Side-chain substitutions in an antibody Fv against glutaredoxin 1

The target is glutaredoxin 1 from Rickettsia prowazekii: MNKSILHTIIIYTLASCPYCIKAKALLDKKNVIYEEIEVSNLTQEEKEKFIKKSGGKSTVPQIFIDNMHVGGCDDLFNLEKEGRLDKLLEHQPKN

The starting Fv, numbered sequentially along each chain, is: VH: QVQLVQSGAEVKKPGASVKVSCKAFGYTFTDGFIHWVRQAPGQGLEWVGWIYPHSGKTNYAQKFQGRVTMTRDTSISTAYMELSRLRSDDTAVYYCARIDISLLFFDIWGQGTMVTVSS VL: DIQMTQSPSSVSASVGDRVTIACRASESIRKMVNWYQQRPGKAPQLLIYAATNLQSGVPSRFSGSGSGTDFTLTINSLQPEDFATYYCQQAHSYPFTFGGGTKLEIK

Predicted complex (target, then binder):
Amino acid sequence: MNKSILHTIIIYTLASCPYCIKAKALLDKKNVIYEEIEVSNLTQEEKEKFIKKSGGKSTVPQIFIDNMHVGGCDDLFNLEKEGRLDKLLEHQPKN
Amino acid sequence: QVQLVQSGAEVKKPGASVKVSCKAFGYTFTDGFIHWVRQAPGQGLEWVGWIYPHSGKTNYAQKFQGRVTMTRDTSISTAYMELSRLRSDDTAVYYCARIDISLLFFDIWGQGTMVTVSS
Amino acid sequence: DIQMTQSPSSVSASVGDRVTIACRASESIRKMVNWYQQRPGKAPQLLIYAATNLQSGVPSRFSGSGSGTDFTLTINSLQPEDFATYYCQQAHSYPFTFGGGTKLEIK
Repeated sequence: MNKSILHTIIIYTLASCPYCIKAKALLDKKNVIYEEIEVSNLTQEEKEKFIKKSGGKSTVPQIFIDNMHVGGCDDLFNLEKEGRLDKLLEHQPKN
Repeated sequence: QVQLVQSGAEVKKPGASVKVSCKAFGYTFTDGFIHWVRQAPGQGLEWVGWIYPHSGKTNYAQKFQGRVTMTRDTSISTAYMELSRLRSDDTAVYYCARIDISLLFFDIWGQGTMVTVSS
Repeated sequence: DIQMTQSPSSVSASVGDRVTIACRASESIRKMVNWYQQRPGKAPQLLIYAATNLQSGVPSRFSGSGSGTDFTLTINSLQPEDFATYYCQQAHSYPFTFGGGTKLEIK
């Protein structure tokens, strides 16, 4: 069953992280629906999986659009600056 | 020109509340965070918290949690900070300041609002 | 919370002098420090962001350096308008915190 799960946004965050707040603010401005995963809530196994998916990075935020690793906050804002973010988001559920 | 204009000075008694306004000019109000920073007479700067006008989301310093409420009215590009159960050590100048969503520094500051709490 | 320790608390200097102000973070904040100038009775104004970047319109006699825990603001060839109070501020994690300030006074 393919539930169109490839049209998802996942962001890994910490509450104290200003870069996480910046990244979420940009997504909120785009009115897209995303899943937020607080990394302090992860089990050790889940943390290892997150790091592997993030290309070995354990830092936050880490952003995935349709299972593609976009990167962190700067990477998301670079996509916006380059005019490429809207295209990546075009099939996402909207608020 | 980009600016933030705050409401006038307030004199309050202990136990009262105060609501300070911060009106934005010259930029899209929903593109930046509004932070509140206070400064007691002769003292340094203390961060109170922020509101994101687009969503209405807020983040408060622990010290103010339960006493501060930040709101906004996007139709008039205005942010508000309300501090309740005032005490004498809340006497300070209260600044609003902007951080654009692409930045992590206060690039525009309001002129400040003096709040005096005295019995 | 990240403590920002600023030194000296005051410095007396003459026009033309070089002044250095230090700021130490209680833990590594990488380059996430900003510097503000505050004249008496006025709101703070941004000078330097992300440790080293000069804000638009700020004179080039101002510079910032450092990373990790130790940061400096340097004013080369001090001018009369530079007599003010200077604050460092960390933007690495909430709550944002400020140094205690350095008052720069005319000798």

All structures and binding effects here are computed predictions, and none is an experimental measurement.

In trial 1, the combination of VH S102->F, VH L103->D and VL Y94->F appears inconsequential for predicted binding. VH F102 keeps the backbone hydrogen bond to target K22 and extends its packing from target F77 to E80 and K81, while VH 103 still only grazes K22. VL F94 preserves the tyrosine's contacts and adds target C17. The extra contact brings no net gain, so the starting design remains the incumbent, the best so far.

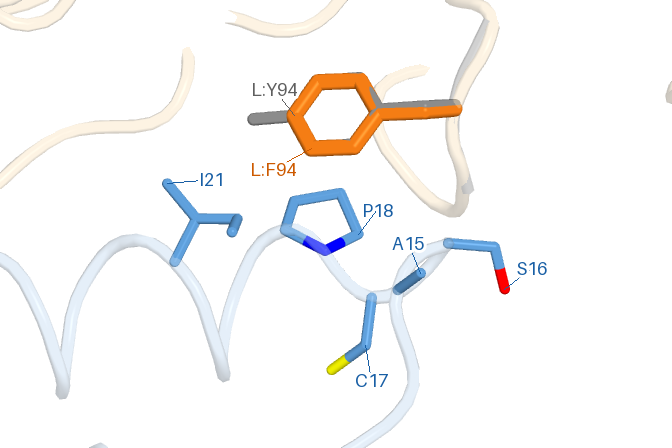
VL Y94->F is shown near target S16, C17, P18 and I21, with the old side chain gray, the new one orange and target residues blue. The close-ups each come from a single predicted structure, whose polar contacts are dashed; the text counts only contacts that most of the models share.

With the incumbent as the baseline, VH F33->M and VH L104->W in trial 2 sharply lower predicted affinity. In the incumbent, VH F33 rests on target I21 and A25, and VH L104 fits against target P18, Y19 and K22. The variant has no reliable pose. Losing a flat ring or adding a bulky one may spoil the fit against this helix.

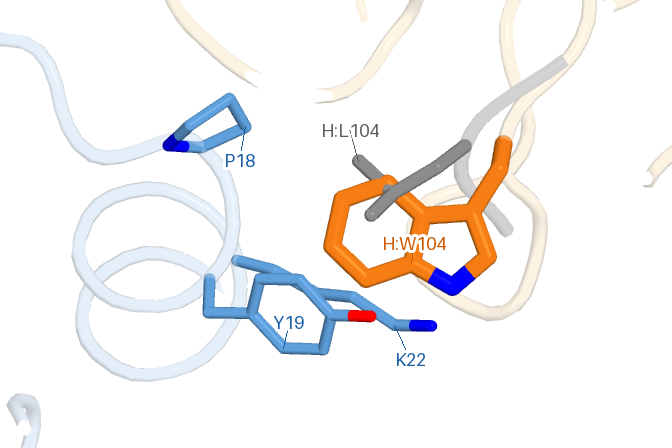
VH L104->W is shown with target P18, Y19 and K22.

Owing to VH S55->H, VH S102->Q and VL S93->Y, the modelled complex weakens greatly in trial 3. The serines lie near target D28, against target K22 and F77, and near target S16 and P18, respectively. All three replacements are larger, so crowding is plausible, but the variant's placement is too uncertain to tell.

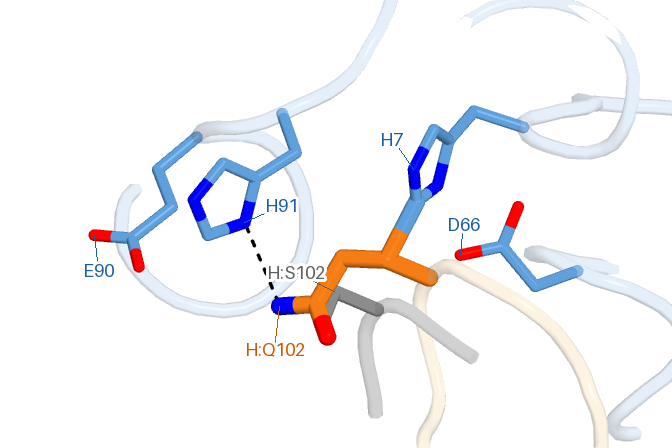
VH S102->Q is shown with target H7, D66, E90 and H91, the old binder overlaid on the new pose.

Relative to the incumbent, VH L104->F, VL S93->Y and VL Y94->W in trial 4 greatly weaken the predicted association. All three original residues lie around target P18, where larger aromatic groups may compete for room. No dependable pose emerges to test that inference.

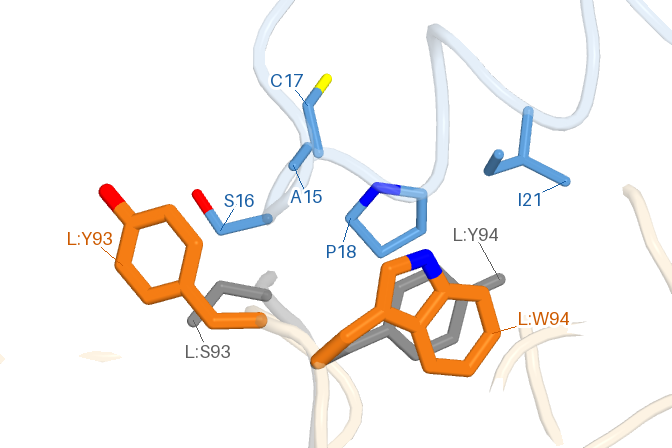
VL Y94->W and VL S93->Y are shown with target S16, C17, P18 and I21.

Let's talk about trial 5, with VH H54->Y, VH L104->E and VL Y94->F. Predicted binding hardly changes, and the incumbent stays. VH Y54 trades a hydrogen bond to the target D28 backbone for one to target N31, and VL F94 again adds target C17. VH E104 gains a hydrogen bond to target Y19 and a salt bridge to target K22. However, it leaves target P18 and approaches the like charge of target D74, while VH S102 loses its contacts. These gains and costs may cancel.

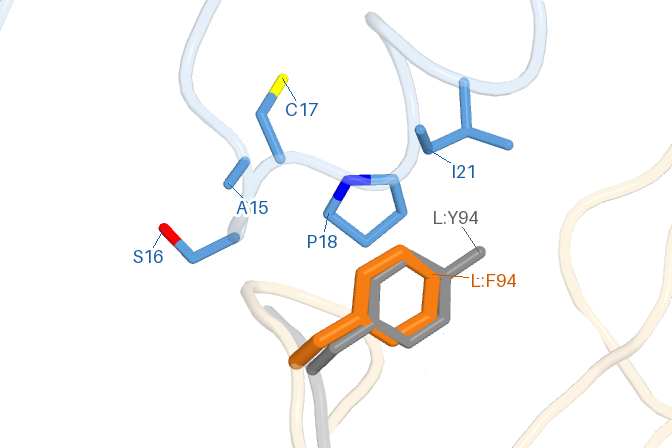
VL Y94->F is shown with target A15, S16, C17, P18 and I21.

In trial 6, pairing VH W50->L with VH H54->Y appears neutral for predicted binding, and neither is kept. The smaller leucine loses the tryptophan's contact with target I21, which VH N59 now touches, perhaps in compensation. VH Y54 again bonds to target N31, and VH Y52 loses its hydrogen bond to the target A25 backbone.

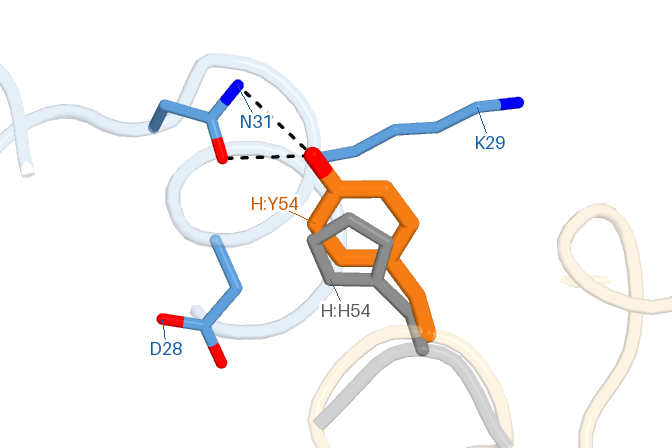
VH H54->Y is shown with target D28, K29 and N31.

Against the incumbent baseline, VH W50->H, VH H54->E and VL Y94->Q in trial 7 lower predicted affinity steeply, leaving no trustworthy pose. Two large rings that cover target I21 give way to more polar groups. Glutamate also replaces a histidine bonded to target D28, where a negative charge could be repelled.

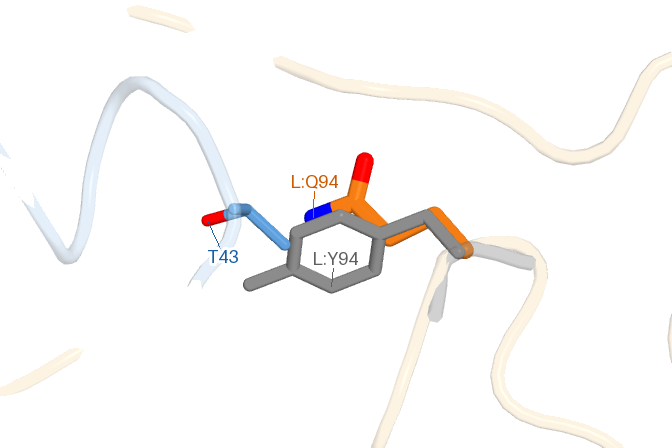
VL Y94->Q is shown with target T43, the old binder overlaid on the new pose.

Owing to VH Y52->F, VH S55->T and VH L103->T, the modelled complex strengthens in trial 8, and this variant becomes the incumbent. Lacking the hydroxyl, VH F52 gives up the hydrogen bond to target A25 but lies against both A25 and K29. VH T55, one methyl larger than serine, now packs against target D28, and VH T30 gains hydrogen bonds to target K29. VH 103 stays marginal to target K22. A closer fit around target D28 and K29 is a likely reason, though no substitution is isolated.

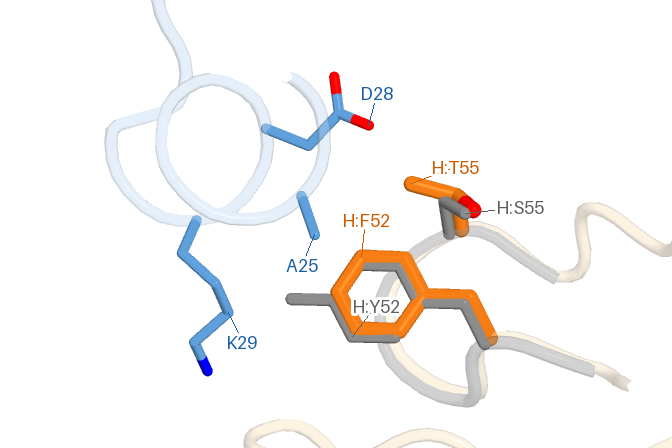
VH Y52->F and VH S55->T are shown with target A25, D28 and K29.

Relative to the new incumbent, VH S102->F, VH T103->L and VH D107->M in trial 9 greatly weaken the predicted association. VH F102 keeps the serine's contacts and adds target K81, VH 103 still skims target K22, and VH 107 has no lasting target contact before or after. The contacts do not explain the loss.

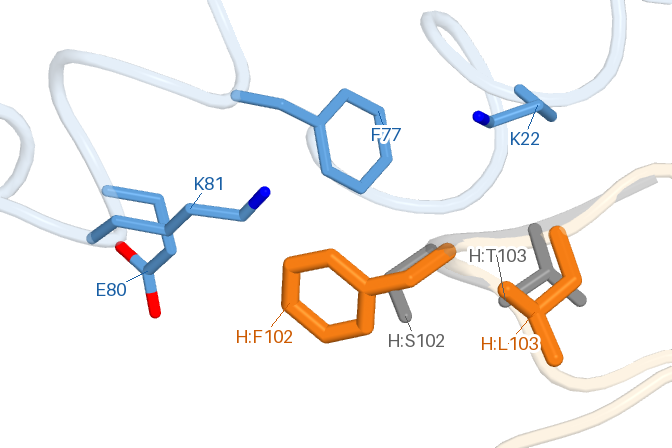
VH S102->F and VH T103->L are shown with target K22, F77, E80 and K81.

Consider VL M32->L and VL Y94->L in trial 10. Together they hurt predicted binding. VL L32 meets target Y19 as methionine does. VL L94 retains the backbone hydrogen bond to target S16 and the packing on S16 and I21, but loses target C17 and P18. This suggests that a ring covers the patch better than a branched chain.

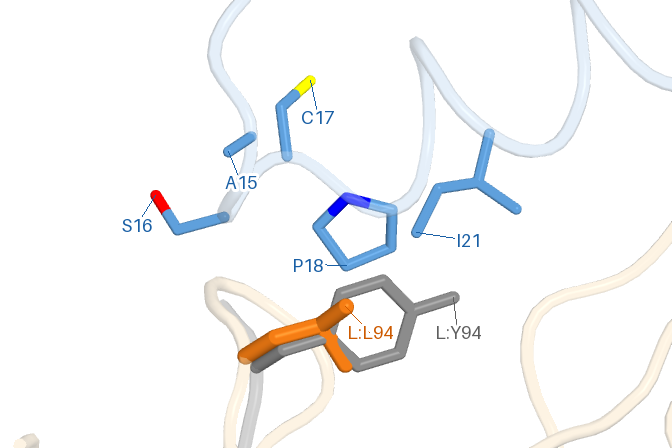
VL Y94->L is shown with target S16, C17, P18 and I21.

In trial 11, the set VH F33->Y, VH T55->Y and VH L104->M appears highly detrimental to predicted binding. It adds a hydroxyl to the ring facing nonpolar target I21 and A25, puts bulk beside target D28, and replaces the leucine on target P18, Y19 and K22 with a more flexible chain. Any of these could be costly, and the pose is too uncertain to separate them.

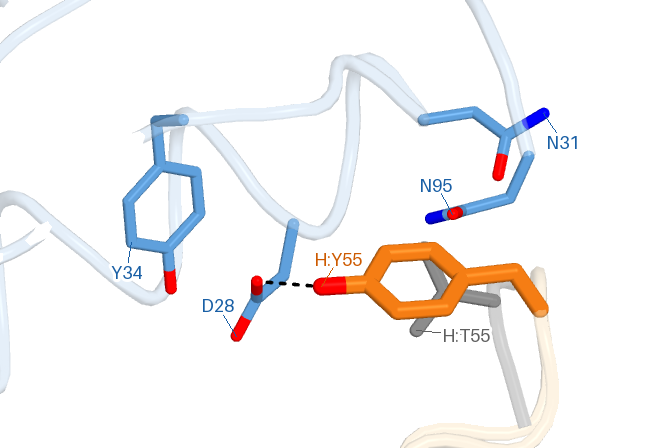
VH T55->Y is shown with target D28, N31, Y34 and N95, the old binder overlaid on the new pose.

With the incumbent as the baseline, VL M32->D and VL F96->W in trial 12 raise predicted affinity, and both carry forward. VL D32 keeps the packing on target Y19 and adds a hydrogen bond, as suits a carboxylate beside a tyrosine hydroxyl. VL W96 covers target P18 as phenylalanine does, and VL S93 gains a hydrogen bond to the target S16 backbone. The new polar contacts may account for the improvement.

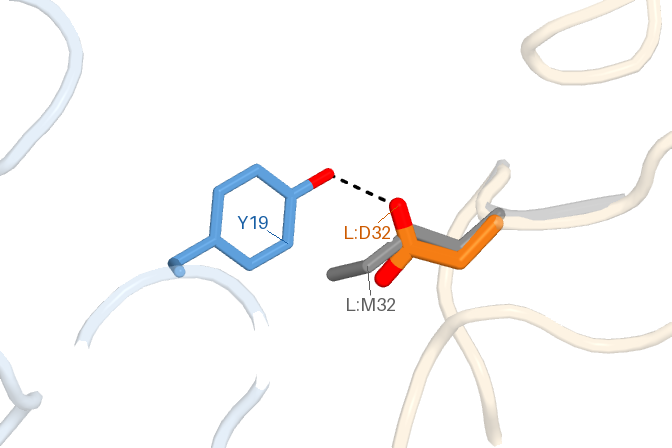
VL M32->D is shown with target Y19.

Owing to VH H54->D, VL S93->L and VL W96->V, the modelled complex weakens severely in trial 13 and has no reliable pose. The substitutions remove side chains that hydrogen-bond to target D28 and S16, along with the ring on target P18. As in trial 7, an acid at VH 54 may be repelled by target D28, although neither trial tests it alone.

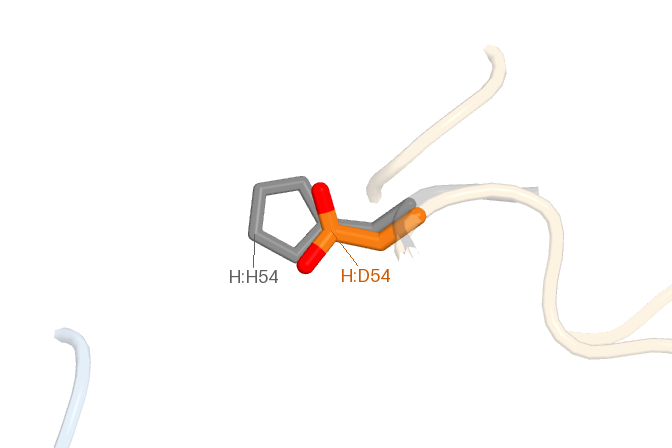
VH H54->D is shown with the old binder overlaid on the new pose and no target residue near enough to draw.

Relative to the incumbent, VH I99->Q, VL S93->M and VL W96->F in trial 14 slightly strengthen the predicted association, giving a new incumbent. VL M93 exchanges the hydrogen bond to target S16 for packing, and the restored VL F96 still covers target P18. Neither residue at VH 99 touches the target consistently. The contacts offer no clear cause for this small gain.

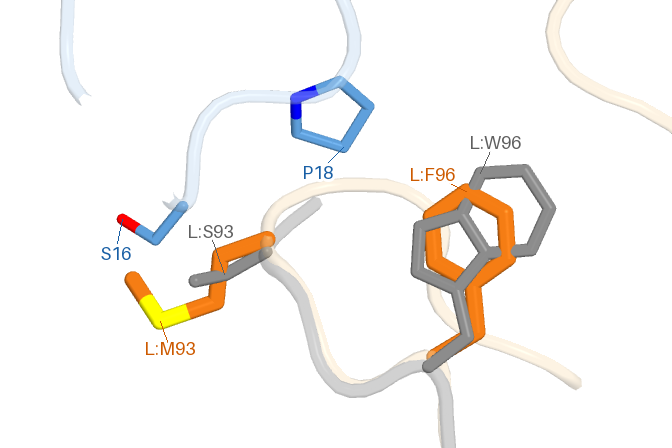
VL S93->M and VL W96->F are shown with target S16 and P18.

Let's turn to VH D31->R, VH T103->D and VL D32->W in trial 15. They hurt predicted binding. Reversing the charge at VH 31 removes the salt bridge to target K29, the most evident cost. VL W32 still packs and hydrogen-bonds with target Y19, now joined by VL H92, and VH 103 remains peripheral to target K22.

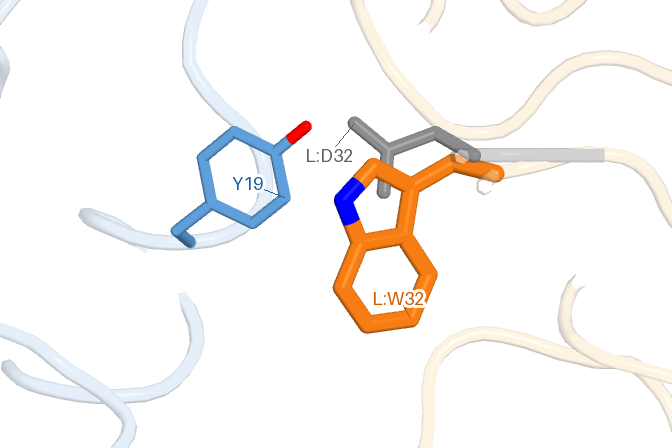
VL D32->W is shown with target Y19.

In trial 16, combining VL D32->M with VL M93->I appears detrimental to predicted binding. VL I93 still contacts target S16, while VL M32 keeps the packing on target Y19 but loses the hydrogen bond. VL H92 picks up both kinds of contact with Y19, apparently without making up the difference. The branched isoleucine may also contribute.

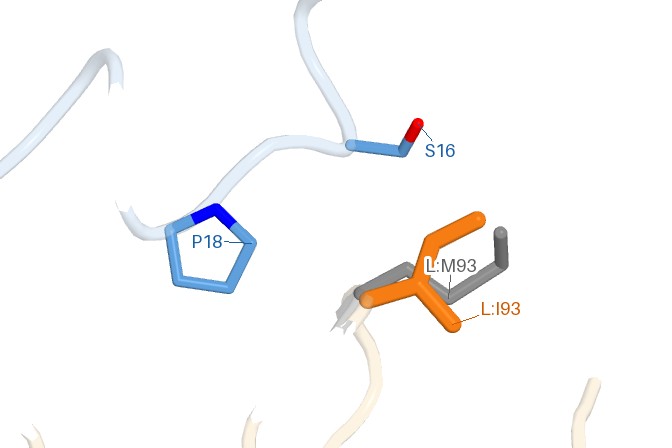
VL M93->I is shown with target S16 and P18.

The best design overall comes from trial 14 and is predicted to bind far better than the start. It carries VH Y52->F, S55->T, I99->Q and L103->T, with VL M32->D and S93->M.

Its sequence is: VH: QVQLVQSGAEVKKPGASVKVSCKAFGYTFTDGFIHWVRQAPGQGLEWVGWIFPHTGKTNYAQKFQGRVTMTRDTSISTAYMELSRLRSDDTAVYYCARQDISTLFFDIWGQGTMVTVSS VL: DIQMTQSPSSVSASVGDRVTIACRASESIRKDVNWYQQRPGKAPQLLIYAATNLQSGVPSRFSGSGSGTDFTLTINSLQPEDFATYYCQQAHMYPFTFGGGTKLEIK

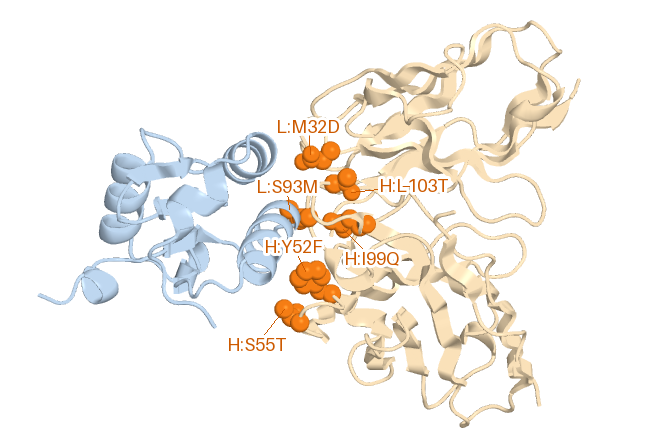
The final complex is shown with the target pale blue, the binder pale orange and side chains that differ from the start as orange spheres.

Against this target, the predictions favor a nonpolar center: VH F33 on target I21 and A25, VH I101 on target A25 and L26, VH L104 on target P18, Y19 and K22, and aromatic rings at VL 94 and VL 96 over target P18. Backbone hydrogen bonds tie VL 94 to target S16 and VH 102 to target K22. VH W50 also touches target I21, but leucine seems tolerated there.

Around that center they favor matched polar partners: VH D31 for target K29, VH K57 for target D28, VL D32 for target Y19, and histidine or tyrosine at VH 54. VH F52 and the compact VH T55 complete the packing near target D28 and K29. They disfavor designs with an acid at VH 54, a positive charge at VH 31, rings at VH 55, VH 104 or VL 93, or no ring at VL 94 or VL 96. Because every trial changes several residues, each single-position preference remains an inference.